# Nanobody substitutions against speedy protein 1-A-like

The target was speedy protein 1-A-like from Hyperolius riggenbachi.

Target sequence: MRRAFHKLLDDRAIEIFLQHDGCKRVSDKYLLAMVLVYFSRAGLSIAEYNIRNFYAALFLANQMEEDIPFYYSIFLFADWYFSSEEDFKEATKTLFRRMRFRAWVSREECRHVMKRLSHRGLRRKRMDHHGLAHRDFRMTIEECTAMEPGSGYVCDQCSRSRPRSWCCIMQ

Starting nanobody (VHH), numbered sequentially along the chain: QVQLVESGGGLVQPGGRLRLSCAASGFTSNNRLMQWYRQSPGTERELVAAILDAIGATDYGDSVKGRFTISRDNAKTTVYLEMNSLKPEDTATYYCSANKKGLSYWGRGTQVTVSS

Co-folded model of the target and the binder:
Amino acid sequence: MRRAFHKLLDDRAIEIFLQHDGCKRVSDKYLLAMVLVYFSRAGLSIAEYNIRNFYAALFLANQMEEDIPFYYSIFLFADWYFSSEEDFKEATKTLFRRMRFRAWVSREECRHVMKRLSHRGLRRKRMDHHGLAHRDFRMTIEECTAMEPGSGYVCDQCSRSRPRSWCCIMQ
Amino acid sequence: QVQLVESGGGLVQPGGRLRLSCAASGFTSNNRLMQWYRQSPGTERELVAAILDAIGATDYGDSVKGRFTISRDNAKTTVYLEMNSLKPEDTATYYCSANKKGLSYWGRGTQVTVSS
Repeated sequence: MRRAFHKLLDDRAIEIFLQHDGCKRVSDKYLLAMVLVYFSRAGLSIAEYNIRNFYAALFLANQMEEDIPFYYSIFLFADWYFSSEEDFKEATKTLFRRMRFRAWVSREECRHVMKRLSHRGLRRKRMDHHGLAHRDFRMTIEECTAMEPGSGYVCDQCSRSRPRSWCCIMQ
Repeated sequence: QVQLVESGGGLVQPGGRLRLSCAASGFTSNNRLMQWYRQSPGTERELVAAILDAIGATDYGDSVKGRFTISRDNAKTTVYLEMNSLKPEDTATYYCSANKKGLSYWGRGTQVTVSS
């Protein structure tokens, strides 16, 4: 439900996480829309629109969308809400099973969901140098794919920053 | 470029066994959703089994649960479908599918025929 999801995005802990993702590589609007799709597919109750399920769903969305996902940033913030790495992994598996393993979200479905989201915390465009190929809906998927950065791409703004920089999630 | 190549199909008798393989190449990472689908003439594709590489989570279609097992190799380049206690209704073309980045990739399929 969109209202419960918007209320979740108002949580102070989630705001802090979203602010630390300065390049919006881990948590742009596209990826956050996927989190809502996963919540819907899993049939989550309003009470289950919580921080634990947010991080589990965001982890899955990053697995599906990134060639080299930067899970450390997600784990760093999720650590406060899970008793162990095994607890996080089990929550992720539970969510995946509840979705009946439908972790793939088509570009068109994600576009539809993004249009229905209007929360101010969702005004998050991924910086162009982190790959926007399939997120440009004016282009075909084939054209978008041709614009993806290669596997050796390094973020110019973040590549020389300290390890674990939220802007440089190229791990 | 990205390629999915299925192998291991064939003709078997009811109650028989087969092992299908799907070799994946051209992907930049092994973090993807891998699936087996099947399709008989005049029907829609049916999800048979799925595995999510990063966490190793698996699931099965109701008609094959307990008889089929999806797995992958240590290098995560090949996905297997072990098919036991095969029935005539398992006769179909079996397709390997991979999903990543809002894209869906399909192999050309391998035929499995179960008949006496």

All structures and binding outcomes described here were computed, and none was measured in an experiment.

## Trial 1: K101S

With K101S in place, predicted binding was about the same as for the starting design, which served as the reference. In the binder's CDR3, K101 had rested against target D67 and H134 and formed salt bridges with D67 and E148. Serine gave these up but kept the backbone-to-backbone hydrogen bond with target M64 and added a hydrogen bond to the backbone of target E65. Binder T28 also gained contact with target P149.

The lysine's charge therefore appeared dispensable, perhaps because the new contacts compensated for it. The substitution was not kept.

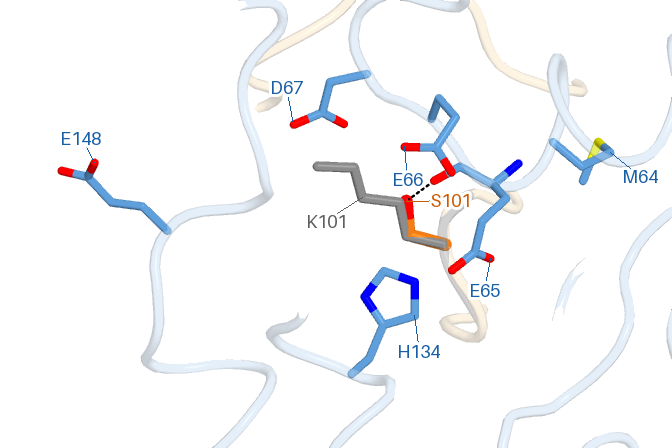
K101S beside target M64, E65, D67, H134 and E148, with the old side chain in gray, the new one in orange and the target's residues in blue. Dashes in these pictures mark polar contacts in a single prediction; a bond that most other predictions lack is treated as absent in the text.

## Trial 2: L52V+G102S

The L52V+G102S mutant showed diminished binding in the prediction. In the reference, L52 in CDR2 lay against target F96, and the backbone of G102 in CDR3 was hydrogen-bonded to target E65. The variant could not be placed reliably on the target, so its contacts were unknown.

Valine is shorter than leucine and may have fallen short of the hydrophobic surface, while serine may have restricted a loop shape that glycine allowed. Either substitution could have been responsible, and both were dropped.

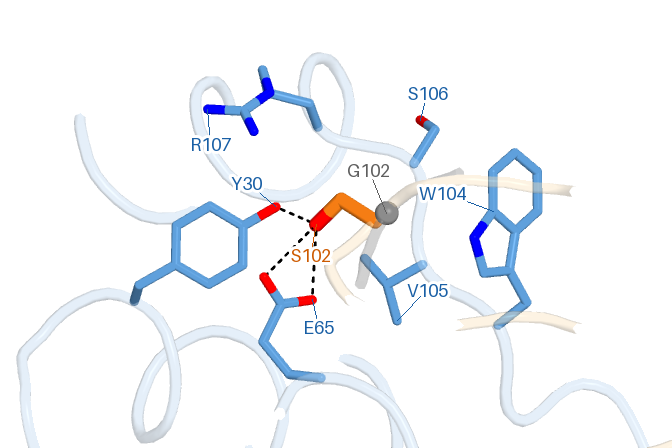
G102S with target Y30, E65, W104, V105, S106 and R107.

## Trial 3: L33I+A57L

In the L33I+A57L variant, the binder's modelled hold on the target was essentially unchanged. Isoleucine at CDR1 position 33 touched target M64 and F96, as leucine had. In CDR2, leucine at 57 retained alanine's contact with target F96 and extended to K93.

Elsewhere, binder T28 met target P149, framework residue L47 met target F101, and binder D59 formed a salt bridge with target R97. Binder K100, however, lost its contact with target M64 and its hydrogen bonds to the backbone of Q63 and E66. The gains and losses may have cancelled, and the reference stayed as it was.

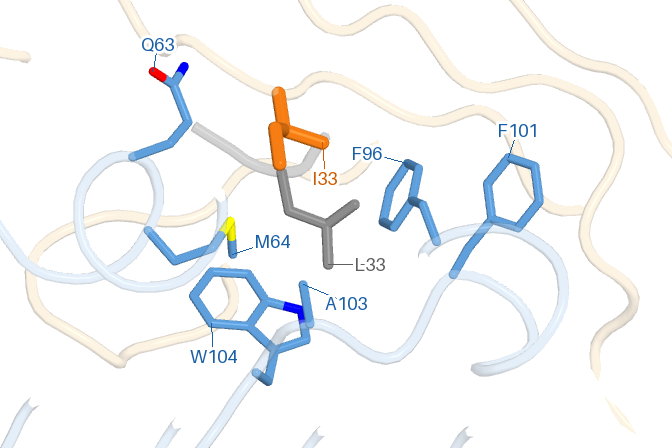
L33I among target Q63, M64, F96, F101, A103 and W104.

## Trial 4: A50L+I55V

In the computational screen, A50L+I55V was predicted to weaken binding. Both positions lie in CDR2, where A50 had touched target F101 and I55 had sat against T92, K93 and F96 on a target helix. No dependable binding arrangement emerged for the variant.

Leucine might have crowded a space suited to alanine's methyl group, or valine might have removed useful packing against the helix. The trial did not separate these possibilities, and neither substitution was carried forward.

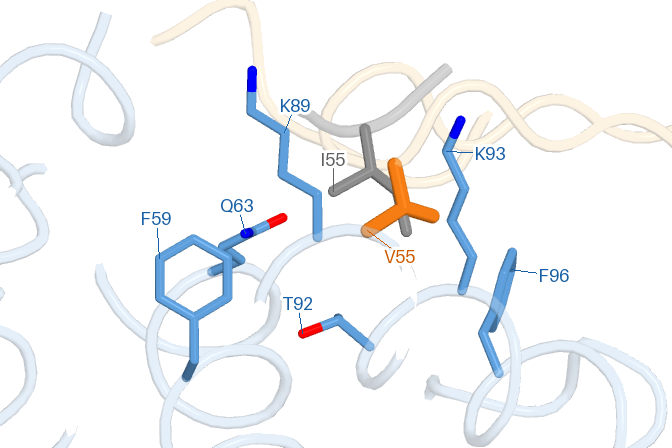
I55V with target F59, Q63, K89, T92, K93 and F96.

## Trial 5: L33R

As a result of L33R, predicted affinity decreased. The binder's L33 had been nestled against target M64 and F96, whereas the arginine variant gave no trustworthy model of the complex.

Methionine and phenylalanine offer a nonpolar surface with little to repay the cost of stripping water from a charged group. Arginine's charge, its greater length or both probably made it a poor match for that patch. The reference kept L33.

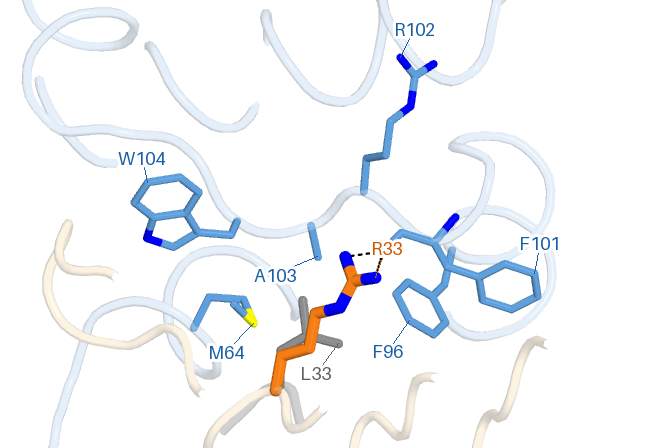
L33R with target M64, F96, F101, R102, A103 and W104.

## Trial 6: N99V

With N99V in place, computed binding was weaker than for the reference. N99 in CDR3 had leaned on target W104, and after the substitution the binder had no well-defined position on the target.

That contact did not explain the loss, since valine can also pack against tryptophan. Branching close to the backbone, or removal of the polar amide, may have disturbed the shape of CDR3. The asparagine was retained.

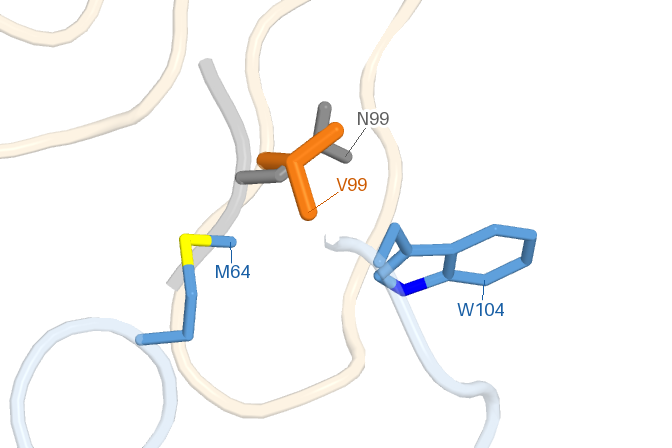
N99V beside target M64 and W104.

## Trial 7: N99L+K100S

For the N99L+K100S mutant, predicted target binding was diminished. Alongside the contact between binder N99 and target W104, binder K100 had touched target M64 and donated hydrogen bonds to the backbone of Q63 and E66. The variant's placement was too uncertain for new contacts to be assigned.

Serine probably could not span the distance that lysine had covered. Leucine, like valine before it, also removed the amide at position 99, so either change could have accounted for the result. Both were discarded.

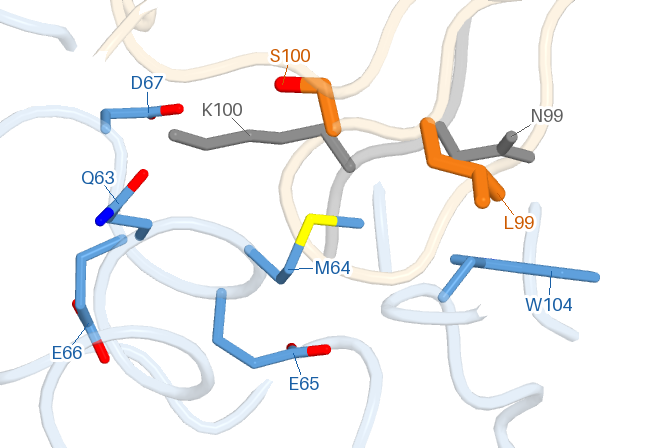
N99L+K100S, laid onto the earlier design's pose, with target Q63, M64, E65, E66, D67 and W104.

## Trial 8: L103V

In the L103V variant, the binder's predicted grip on the target stayed about the same. Valine at this CDR3 position reproduced both leucine's backbone hydrogen bond to target W104 and its packing against target I141. The salt bridge between binder K101 and target E148 disappeared, again without an evident cost.

A backbone hydrogen bond does not require a particular side chain, and the smaller valine still reached I141, which plausibly explained the tolerance. The starting design remained the reference.

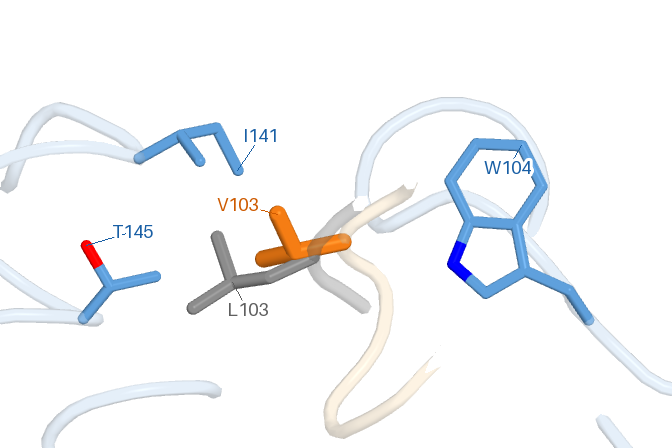
L103V with target W104, I141 and T145.

## Trial 9: Q35L+S104G

Q35L+S104G was predicted to leave binding about where it was. Q35 in CDR1 had only grazed target F101, and leucine there made no persistent contact. In CDR3, binder S104 had rested on target W104, which glycine scarcely reached. Binder K101 again lost its salt bridge with target E148.

Neither original side chain seemed to contribute much in this background, although the two were only tested together. The pair was not adopted.

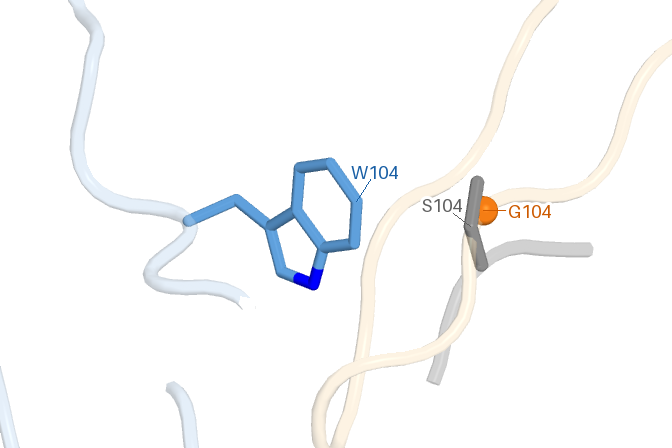
Binder S104G beside target W104.

## Trial 10: K100T+L103N

Computed affinity fell as a result of K100T+L103N. In the reference, binder K100 had bonded to the backbone of target Q63 and E66 and touched M64, while binder L103 had made its backbone bond to target W104 and touched I141. No reliable complex was obtained for the variant.

As in trial 7, shortening K100 accompanied a loss, which suggested that its reach or charge mattered. Its hydrogen bonds had vanished without a net penalty in trial 3, however, and an effect of L103N could not be excluded. Neither substitution was kept.

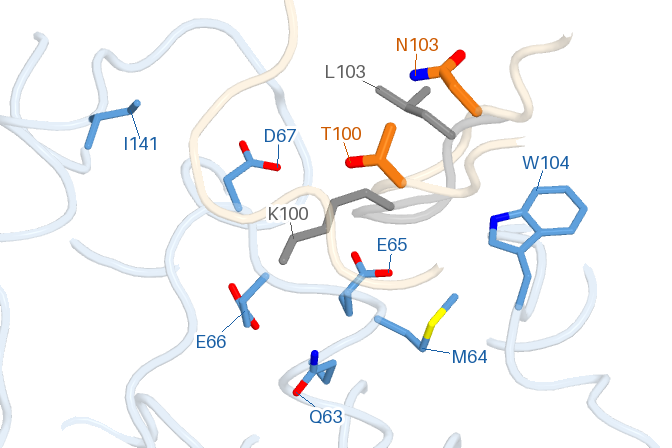
K100T+L103N with target Q63, M64, E66, W104 and I141.

## Trial 11: L33I

With L33I alone, modelled binding was about equal to that of the reference. Isoleucine preserved leucine's contacts with target M64 and F96 and also reached A103. Binder Q35 gained a hydrogen bond to the backbone of target F101, and binder D59 came against target R97, while binder K100 lost contact with target M64.

Taken with L33R, this suggested that position 33 needed a moderately sized hydrophobic side chain but was indifferent to where it branched. The reference did not change.

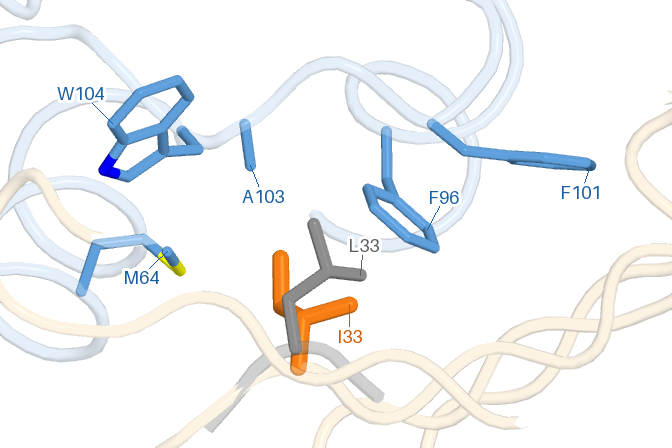
L33I with target M64, F96, F101, A103 and W104.

## Trial 12: L52F+L103D

The L52F+L103D mutant showed enhanced binding in the prediction. Where binder L52 had touched target F96, phenylalanine lay against the helical target residues L60, Q63 and M64. Aspartate at binder position 103 kept the backbone hydrogen bond to target W104 and exchanged packing on I141 for a salt bridge with R107. Binder L47 and I55 gained contacts with target F101 and L60, respectively, and binder K101 lost its salt bridge with target E148.

The aromatic ring may have covered the helix more fully, and the carboxylate supplied a complementary charge for the arginine. Neither substitution was tested alone, so the credit belonged to the pair. This variant became the reference.

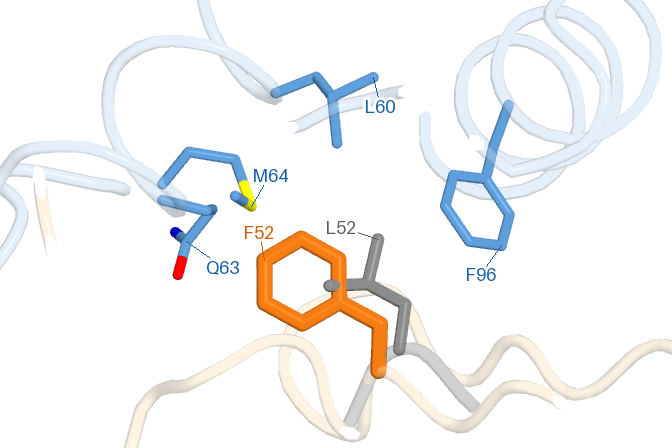
L52F with target L60, Q63, M64 and F96.

## Trial 13: S104F

In the S104F variant, the binder's computed hold was about the same as that of the new reference. Phenylalanine rested on target W104 as serine had, and the backbone of binder G102 gained a hydrogen bond to the same tryptophan.

Although aromatic rings can pack well together, the larger side chain brought no clear advantage here. With glycine also tolerated in trial 9, the position appeared permissive about size. The reference remained L52F+L103D.

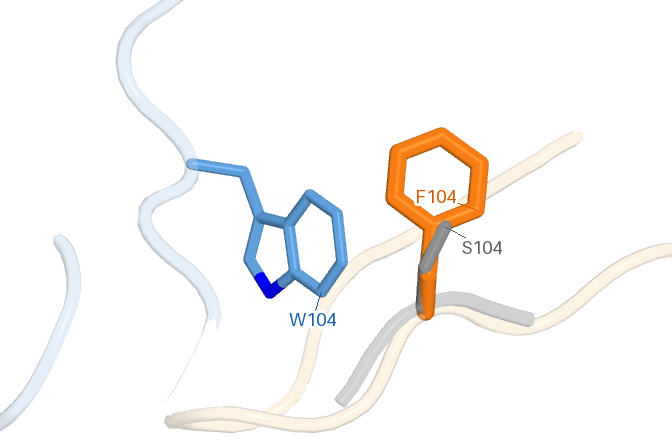
Binder S104F beside target W104.

## Trial 14: S29T

The screen predicted that S29T would strengthen binding. In the reference, S29 in CDR1 only brushed target D67, and threonine did the same, with no contacts gained or lost elsewhere.

The contacts thus left the improvement unexplained. Threonine's extra methyl group may have influenced the conformation of CDR1, but this was conjecture. S29T joined L52F+L103D in the reference.

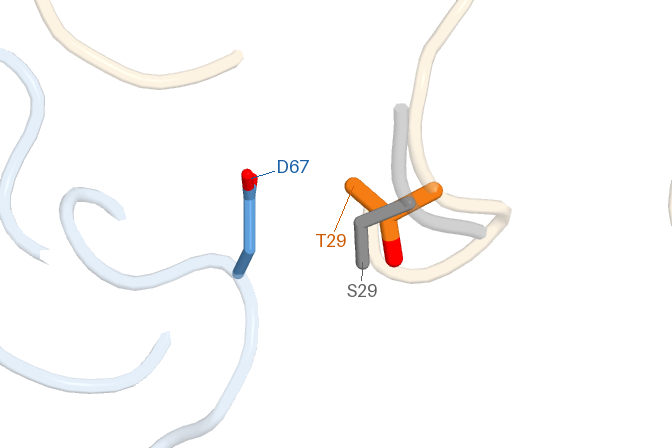
S29T beside target D67.

## Trial 15: D59G+S104F

As a result of D59G+S104F, predicted affinity increased. By this stage, D59 in CDR2 lay against target R97 and F101 and formed a salt bridge with R97. Glycine kept only a faint contact with F101, while phenylalanine at binder position 104 maintained serine's contact with target W104. Binder L33 reached target A103, and binder Q35 bonded to the backbone of target F101. Binder N31 lost a hydrogen bond to target Q63, and binder K100 lost contact with target M64.

Removing the aspartate may have let neighbouring residues settle more favorably around target F101. S104F had been neutral in trial 13, but that reference lacked S29T, and D59G was never tested alone, so the gain could not be assigned to either. Both were carried forward.

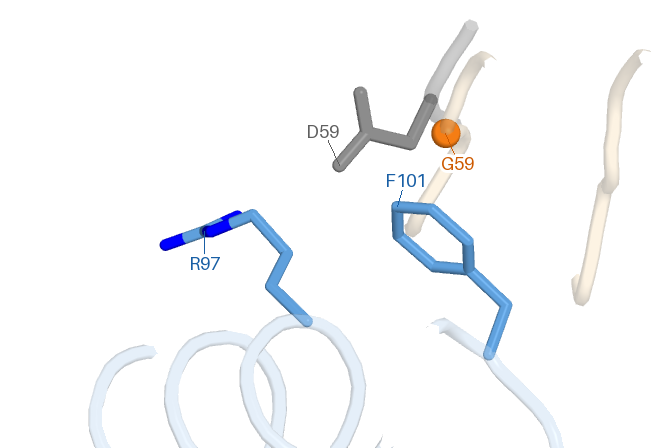
D59G with target R97 and F101.

## Trial 16: N99Y+K100D

With N99Y+K100D in place, predicted binding was weaker than for the reference. Tyrosine kept asparagine's contact with target W104, reached M64 and hydrogen-bonded to E65. Aspartate lost lysine's hydrogen bonds to the backbone of target Q63 and E66 and found no lasting partner.

Next door, binder K101 lost its backbone hydrogen bonds with target M64 and W104 and its packing against E65, gaining a backbone bond to R107 instead. Binder R32 also bonded to the backbone of target Q63. The acidic target stretch from E65 to D67 may have repelled the aspartate, or the bulky tyrosine may have displaced CDR3. The pair was rejected.

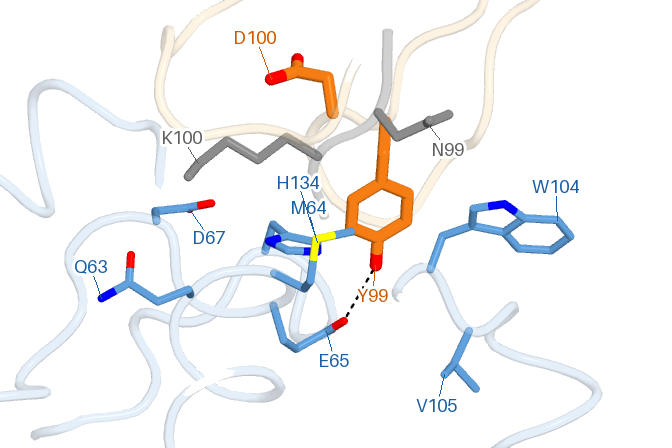
N99Y+K100D with target Q63, M64, E65, D67 and W104.

## S29T+L52F+D59G+L103D+S104F

The best design overall was the reference established in trial 15. It was predicted to bind far better than the starting nanobody, and its interface was modelled with confidence.

Final sequence: QVQLVESGGGLVQPGGRLRLSCAASGFTTNNRLMQWYRQSPGTERELVAAIFDAIGATGYGDSVKGRFTISRDNAKTTVYLEMNSLKPEDTATYYCSANKKGDFYWGRGTQVTVSS

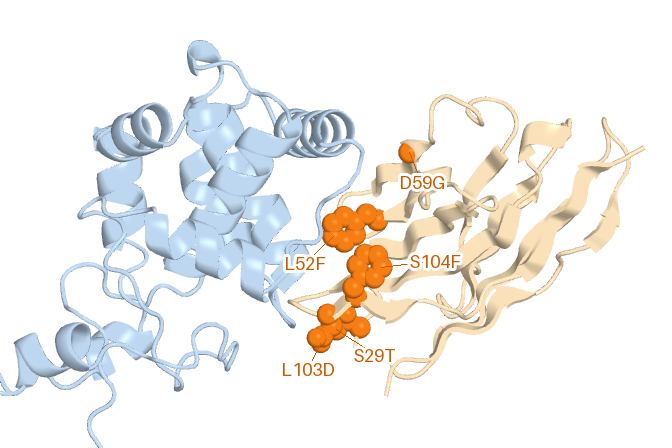
The whole final complex, with the target in pale blue, the binder in pale orange and the side chains that differ from the start as orange spheres.

## What the predictions favored

The predictions favored hydrophobic coverage of the target surface formed by F59, L60, M64, F96 and F101. Binder L33, F52 and I55 supplied much of it, supported by L47, A50 and A57. Leucine or isoleucine suited position 33, whereas arginine did not. Phenylalanine at 52 belonged to an improved pair, while the pairs that put valine at 52 or 55, L52V+G102S and A50L+I55V, were disfavored.

In CDR3, the favored arrangement placed binder N99 against target W104, binder K100 at the backbone of target Q63 and E66, and an aspartate at binder position 103 opposite target R107. Every variant that replaced N99 or K100 fared worse, making these the residues to leave alone, although only N99 was changed in isolation. Binder positions 101 and 103 also held the target through their backbones, and positions 101 and 104 tolerated quite different side chains.

At the margins, the predictions favored threonine at binder position 29, and glycine at 59 together with phenylalanine at 104. Salt bridges to target E148 and R97 could be given up, and added contacts alone were a poor guide to predicted affinity.